Scientist: The starting design is an 88-residue minibinder against a YokE-like PH domain-containing protein from Actinomycetes.

Target: MDRFSRTLLAAAAEAGLATITLSRHVPSLRRSIRSDDEVVLLAHCLRPDGQLSGDHLMLLTRRRLVVTKQSRVLGRVRLDMDTAVGELDDVRWSADPALPGVEFAFTAEDTRHRFWMDARHGKQVWRLDAMLAKLFRRPTLPVATLASFARGFI

Starting design: NDEEEEAEFDLELFLYLLGKFLMEASENYHTPEEKEKGVGEIEDFFDLWPEINSPDQLDRVEEFVLENRDKIAPYLVEATLKFIEKRR

The predicted pose of the binder on its target:
Amino acid sequence: MDRFSRTLLAAAAEAGLATITLSRHVPSLRRSIRSDDEVVLLAHCLRPDGQLSGDHLMLLTRRRLVVTKQSRVLGRVRLDMDTAVGELDDVRWSADPALPGVEFAFTAEDTRHRFWMDARHGKQVWRLDAMLAKLFRRPTLPVATLASFARGFI
Amino acid sequence: NDEEEEAEFDLELFLYLLGKFLMEASENYHTPEEKEKGVGEIEDFFDLWPEINSPDQLDRVEEFVLENRDKIAPYLVEATLKFIEKRR
């Protein structure tokens, strides 16, 4: 089993994803992924201004950021976002173990994107924080206010 | 070559996920409604993976299912074999 598949399955287990949920999203998640890539994290996520939905998945590898969305009605999975990690600018995140979750924001193609990543418990929040810090290095400013996100915080 | 590696990548991941699903469904689906759902989810596996379509790949899927049939509920084995044959 290749490196991507092994690290994907480990990340899915950490996220508590049901096998059927993972299998529905994987064909869309892997389209631009190479077999030697390495999964950094996999999480349920949502866009904060979107409808209530439990079936957005964020896949972050060393090379790519991919987000998929499953339709509530037809169960069809669609690609929401697929971009190179190197093309992400002004990456910020804010971990909250009490909710629990992580707010994650970045600029891609001159557009500011903001996601909420769900965590199962406070310990997972700190694992997500550590993995983001390892991949992106700590942001220069705390991600503490929505006003900062709205302006595309530098 | 890269094409054979990508085909093997697809098949290995498909078999792992299918096998894991079949064993989990065998343990957790008990009512007639749940069982019908499980059969439909097998169809979803095949529909979501059109890349798994060659005679050699389908032979390997069938072999995998039959080798593991003692770990899978009989109705799920039967349904999986039916969808394999439908694709042939």
């Amino acid at each position: 089993m290749d490196r991507f598949s092994r690290t994907l399955l480990a990340a899915a287990a950490e996220a508590g994803l049901a096998t059927i949920t993972l299998s529905r999203h994987v064909p869309s998640l892997r389209r631009s992924i190479r077999s030697d890539d390495e999964v950094v994290l996999l999480a349920h996520c949502l866009r904060p201004d979107g409808q209530l939905s439990g079936d957005h998945l964020m896949l972050l590898t060393r090379r790519r950021l991919v987000v998929t969305k499953q339709s509530r009605v037809l169960g069809r999975v669609r690609l929401d976002m697929d971009t190179a990690v190197g093309e992400l600018d002004d990456v910020r995140w804010s971990a909250d173990p009490a909710l629990p979750g992580v707010e994650f924001a970045f600029t891609a193609e001159d557009t500011r994107h903001r996601f909420w990543m769900d965590a199962r418990h406070g310990k997972q929040v700190w694992r997500l924080d550590a993995m983001l810090a390892k991949l992106f290095r700590r942001p220069t400013l705390p991600v503490a206010t929505l006003a900062s996100f709205a302006r595309g915080f530098i | 070559n890269d094409e054979e590696e990508e085909a093997e990548f697809d098949l290995e991941l498909f078999l792992y996920l299918l096998g894991k699903f079949l064993m989990e469904a065998s343990e957790n689906y008990h009512t007639p409604e749940e069982k019908e759902k499980g059969v439909g989810e097998i169809e979803d596996f095949f529909d979501l993976w059109p890349e798994i379509n060659s005679p050699d790949q389908l032979d390997r899927v069938e072999e995998f299912v039959l080798e593991n049939r003692d770990k899978i509920a009989p109705y799920l084995v039967e349904a999986t074999l039916k969808f394999i044959e439908k694709r042939r």

How does the binder sit?

Colleague: The structures and binding outcomes here are all computer predictions, not measurements. Two binder helices and a loop meet the target. On helix 1, F9 and Y16 lie against the target's N-terminal region, L17 rests on target L22 and S23, F21 touches target I20, and K20 and E24 hydrogen-bond to target T19. On helix 2, F45 covers target I20 and S23, while E41, D44 and L48 meet target R24. The loop's W49 lies on target V26 and P27, and binder D10 and E51 form salt bridges with target R30.

Scientist: Each trial changes the best binder so far, the current lead. Is the F21E variant worse at binding than the start?

Colleague: Yes, it is predicted to be worse. F21 lies against target I20, and with glutamate the binder has no reliable placement. A charge may be unwelcome beside that hydrophobic side chain.

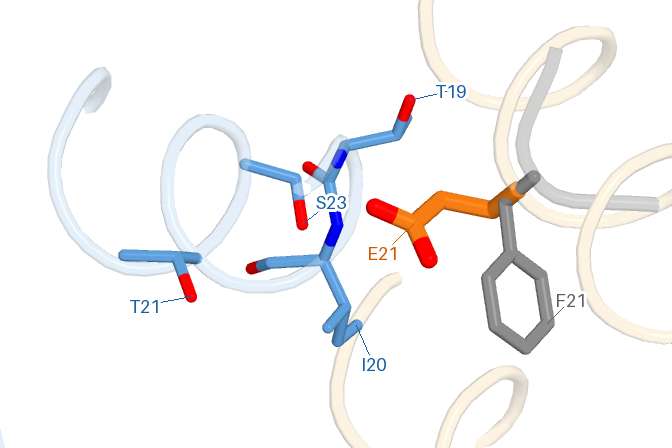
F21E is laid onto the earlier pose near target T19, I20 and S23, with the old side chain gray, the new one orange and target residues blue. Throughout, dashed lines are the polar contacts of just the one model drawn; the description keeps to bonds found in a majority of the models.

Scientist: Does F21T weaken or strengthen the association?

Colleague: It weakens it in the prediction, and the docking becomes uncertain. Threonine is short and branched, so it may not reach the surface around target I20 that the ring touches.

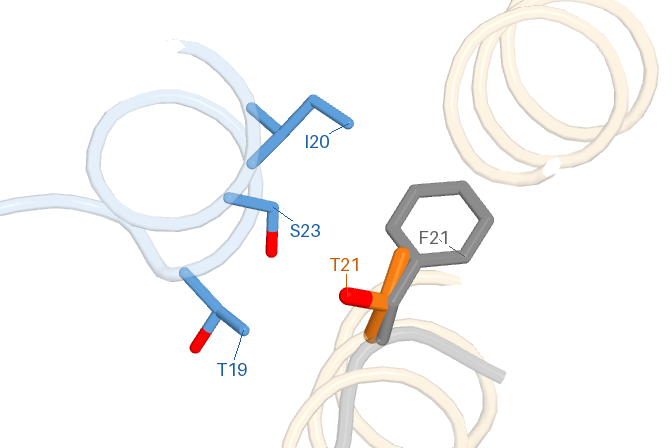
F21T is shown with target T19, I20 and S23.

Scientist: What is the expected outcome of E24N?

Colleague: Binding is likely impaired. Binder E24 hydrogen-bonds to target T19, and the variant has no dependable pose. Asparagine can form hydrogen bonds too, but it is shorter and uncharged.

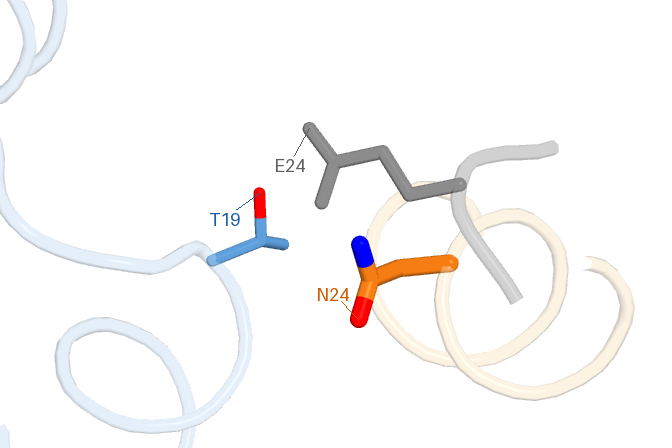
E24N is shown with target T19.

Scientist: Is the E24D variant a stronger binder?

Colleague: No, it is predicted to be weaker, again without a settled placement. Aspartate keeps the charge but is one carbon shorter, so both replacements suggest that reach toward target T19 matters.

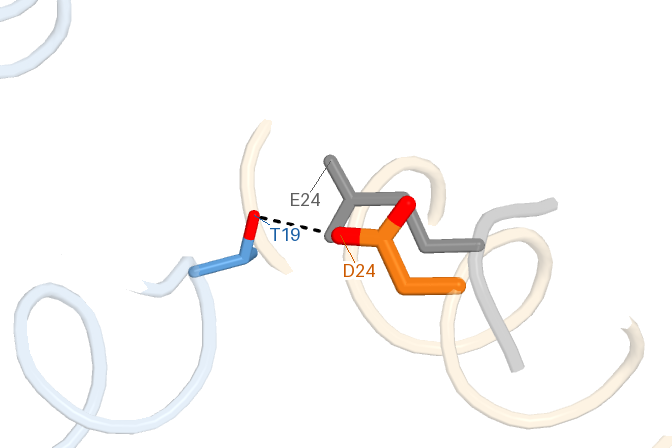
E24D is shown with target T19.

Scientist: Is L17A worth pursuing for binding?

Colleague: No, it is expected to bind worse. The leucine rests on target L22 and S23, and alanine probably leaves a gap there, though the modelled complex is too uncertain to show it.

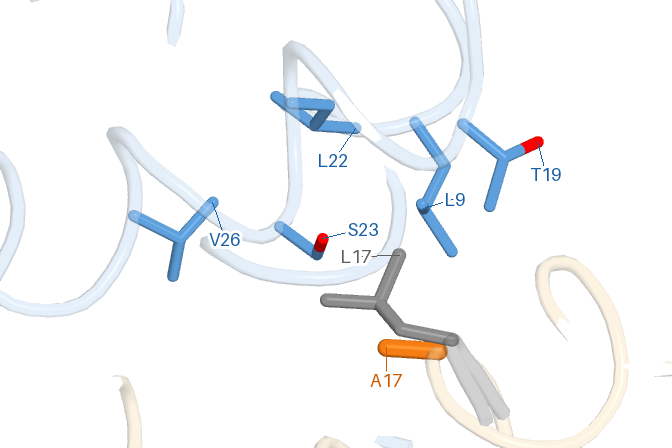
L17A is laid onto the earlier pose near target L9, L22, S23 and V26.

Scientist: Does F21Q represent an improvement in binding?

Colleague: Yes, a predicted improvement, and it becomes the current lead. The ring's contact with target I20 gives way to a hydrogen bond with target S23. Glutamine is neutral, unlike glutamate, and longer than threonine, which may explain why it suits this spot. The gain comes despite losing binder F9's contact with target R30, F45's with target I20, and E41's salt bridge to target R24.

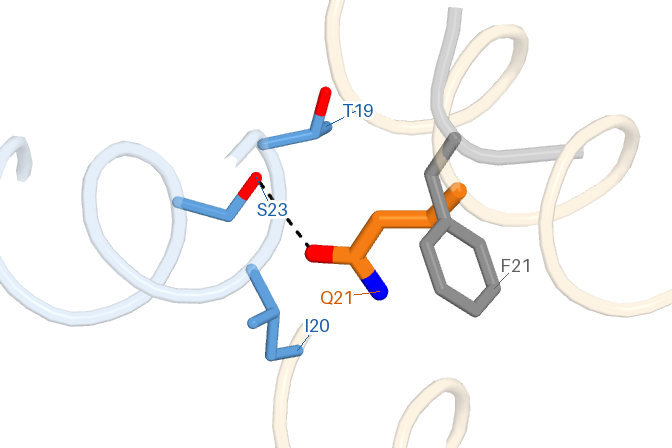
F21Q is shown with target T19, I20 and S23.

Scientist: Is the F9E variant worse at binding than the current lead?

Colleague: Yes, it is computed to be worse. In this lead, F9 has no consistent partner. Glutamate touches target D2 and hydrogen-bonds to its backbone, but that brings two negative side chains together, and the repulsion plausibly outweighs the bond.

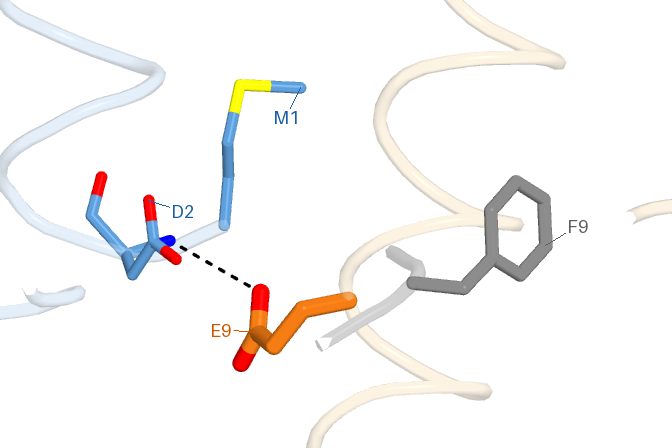
F9E is shown near target M1 and D2, with the old binder laid onto the new pose.

Scientist: Does L48S weaken or strengthen the association?

Colleague: It is predicted to weaken it greatly. L48, on helix 2, leans on target R24, and the serine variant finds no convincing pose. Losing nonpolar bulk may leave this part of the interface poorly supported.

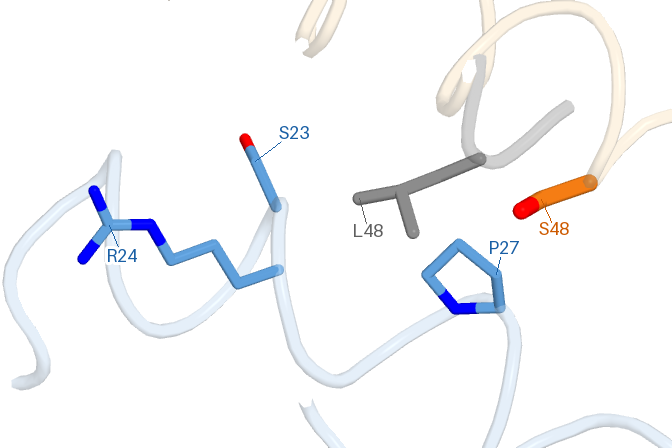
L48S is shown with target S23, R24 and P27.

Scientist: What is the expected outcome of L17F against the current lead?

Colleague: Binding is likely to be severely impaired. Leucine touches target L22 here, while the phenylalanine variant cannot be placed with confidence. Since alanine also loses, the site seems to want a medium-sized side chain, and a ring may crowd it.

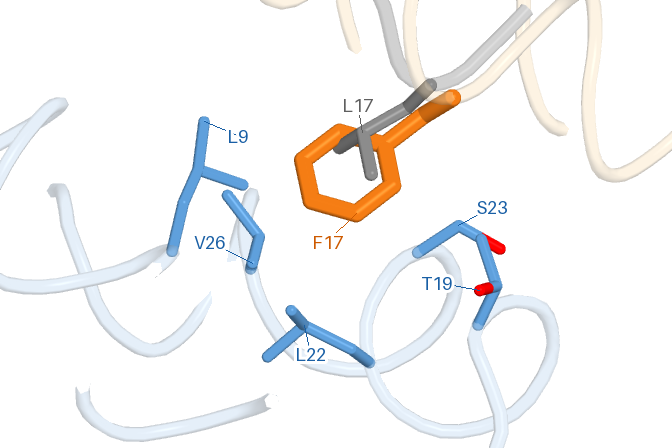
L17F is shown with target L9, L22, S23 and V26.

Scientist: Is the variant with both F45M and L48S a stronger binder?

Colleague: Yes, it is predicted to be far stronger, and both replacements join F21Q in the current lead. On helix 2, F45 touches only target S23, whereas methionine reaches target I20 too. S48 just grazes target S23, R24 and P27. On helix 1, Q21 gains a hydrogen bond to the backbone of target I20, K20 gains one to target T19, and L17 shifts from target L22 to S23. Binder W49 loses contact with target R30.

L48S alone does badly on the same lead, so methionine makes the difference when serine is present, perhaps because its flexible chain lets the helices settle differently. Without a trial of F45M alone, it is unclear whether serine helps or is merely tolerated.

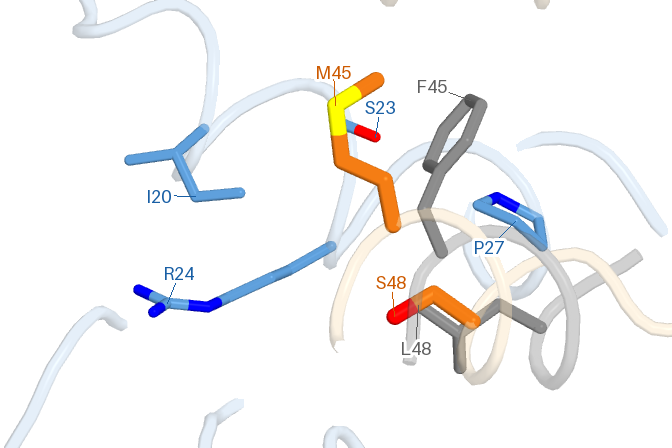
F45M and L48S are shown with target I20, S23, R24 and P27.

Scientist: Is E41Y worth pursuing?

Colleague: Not for binding, which is predicted to be about the same, so the lead keeps E41. Tyrosine lies against target I20 as glutamate does. Binder M45 loses its packing against target I20, and D44 against target R24, with no evident net cost.

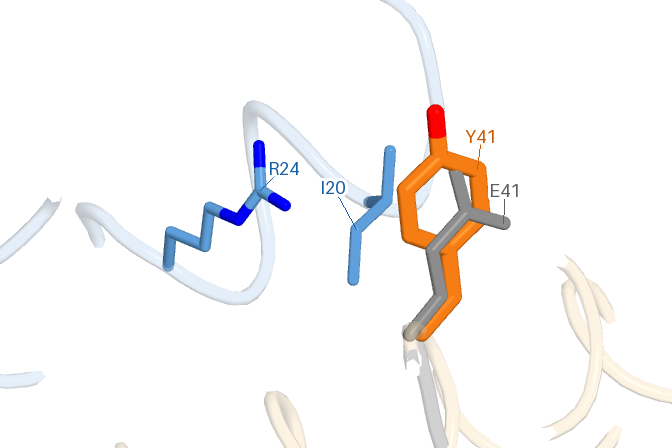
E41Y is shown with target I20 and R24.

Scientist: Does E6K represent an improvement in binding?

Colleague: Yes, a computed improvement, and it is carried forward. E6, early in helix 1, hardly reaches target R30. Lysine puts a positive charge near that arginine, which should be unfavorable, so its own contact doesn't explain the result. The benefit may be indirect: binder D10 and W49 gain packing against target R30, and F9 against target S35, although D44 loses its packing against target R24.

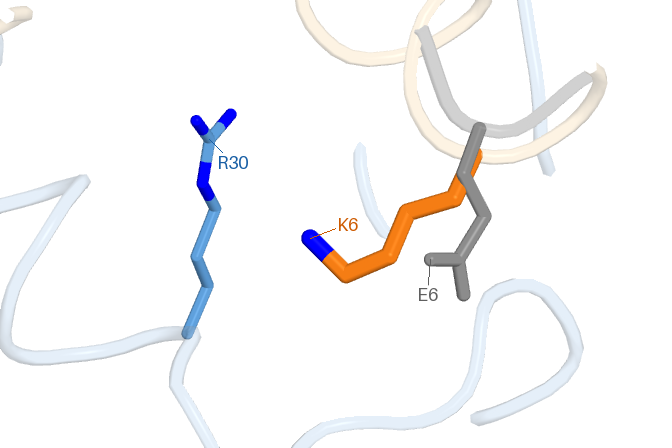
E6K is shown with target R30.

Scientist: Is the variant with D10Q and L13M worse at binding than the current lead?

Colleague: Yes, far worse in the prediction. Both sit on helix 1. D10 forms a salt bridge with target R30, which neutral glutamine only brushes. Binder E51's salt bridge and W49's contact with that arginine also disappear. At position 13, methionine keeps target S5 but trades target L9 for L8 and V26. Disruption around R30 is a plausible cause, but the two replacements can't be judged separately.

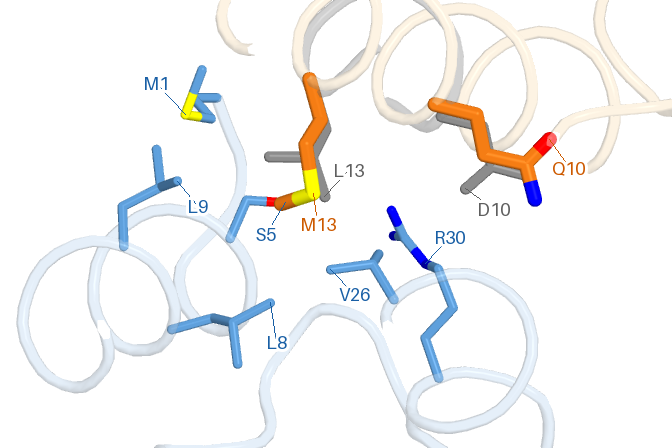
D10Q and L13M are shown with target S5, L8, L9, V26 and R30.

Scientist: Does E41I weaken or strengthen the association?

Colleague: It sharply weakens the predicted association. Isoleucine still touches target I20, but across on helix 1, L13 loses target S5, L17 loses target S23, and Q21 loses its bond to the backbone of target I20. Binder F9 picks up target F4 and R30. Since the larger tyrosine is tolerated on the preceding lead, the trouble may be branching close to the backbone more than size.

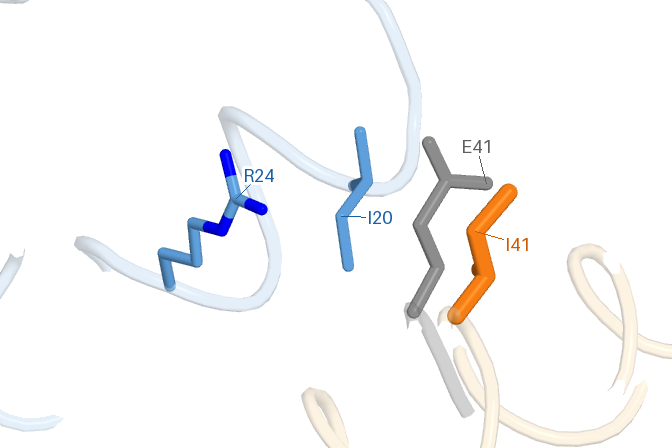
E41I is shown with target I20 and R24.

Scientist: What is the expected outcome of K20A?

Colleague: Binding is likely comparable, and the lead keeps K20. Lysine lies along target T19 and hydrogen-bonds to it, while alanine scarcely reaches it. Binder E24's bond to T19 goes as well. Those bonds appear dispensable in this lead, so the earlier losses at position 24 may depend on the starting design or involve more than that bond.

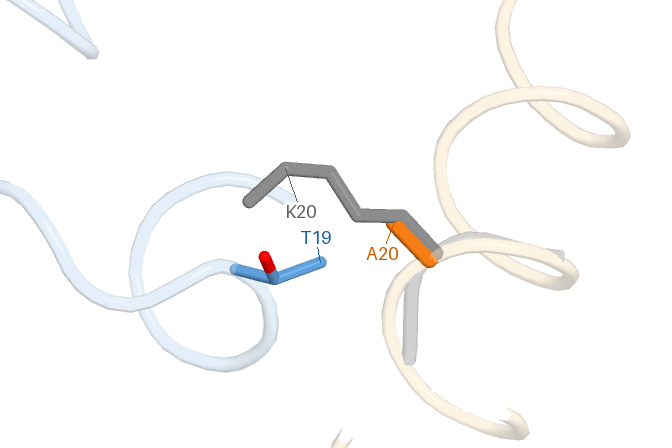
K20A is shown with target T19.

Scientist: Is the variant with F9W and L17D a stronger binder?

Colleague: No, it is predicted to be much weaker. In the lead, F9 touches target D2 and S35, and L17 touches target S23; the variant has no trustworthy pose. Burying aspartate at position 17 could be costly, in keeping with that position's sensitivity, but the bulky tryptophan may contribute too.

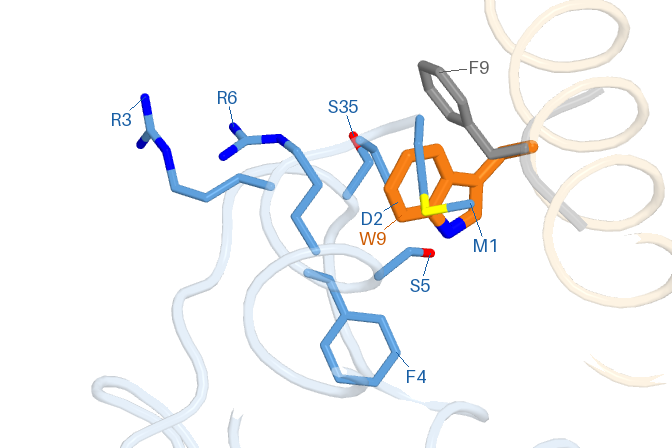
F9W is laid onto the earlier pose near target M1, D2, F4 and S35.

Scientist: Which design comes out best overall?

Colleague: The one carrying E6K, F21Q, F45M and L48S. It is predicted to bind far better than the start, with a confidently modelled interface.

Final design: NDEEEKAEFDLELFLYLLGKQLMEASENYHTPEEKEKGVGEIEDMFDSWPEINSPDQLDRVEEFVLENRDKIAPYLVEATLKFIEKRR

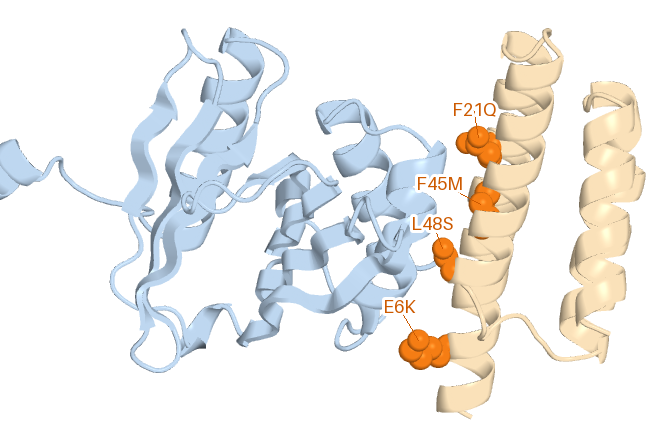
The final complex is shown with the target pale blue, the binder pale orange and the side chains that differ from the start as orange spheres.

Scientist: What does this target want from a binder?

Colleague: Around target I20 and S23, the predictions favor a medium-sized leucine at binder position 17, a long, neutral, hydrogen-bonding glutamine at 21, and a flexible methionine at 45 paired with serine at 48. In the best model, binder L13 and Y16 cover target L9, while W49 hydrogen-bonds to target S23 and lies across V26, P27 and R30. Acidic side chains meet the target's arginines, D44 at R24 and D10 and E51 at R30, though none of these supporting contacts is tested alone. Lysine is favored at binder position 6 for unclear reasons, and position 20 tolerates alanine.

The predictions argue against alanine or phenylalanine at binder position 17, glutamate or threonine at 21, shortening E24, isoleucine at 41, an acid at 9 beside target D2, and serine at 48 while phenylalanine remains at 45.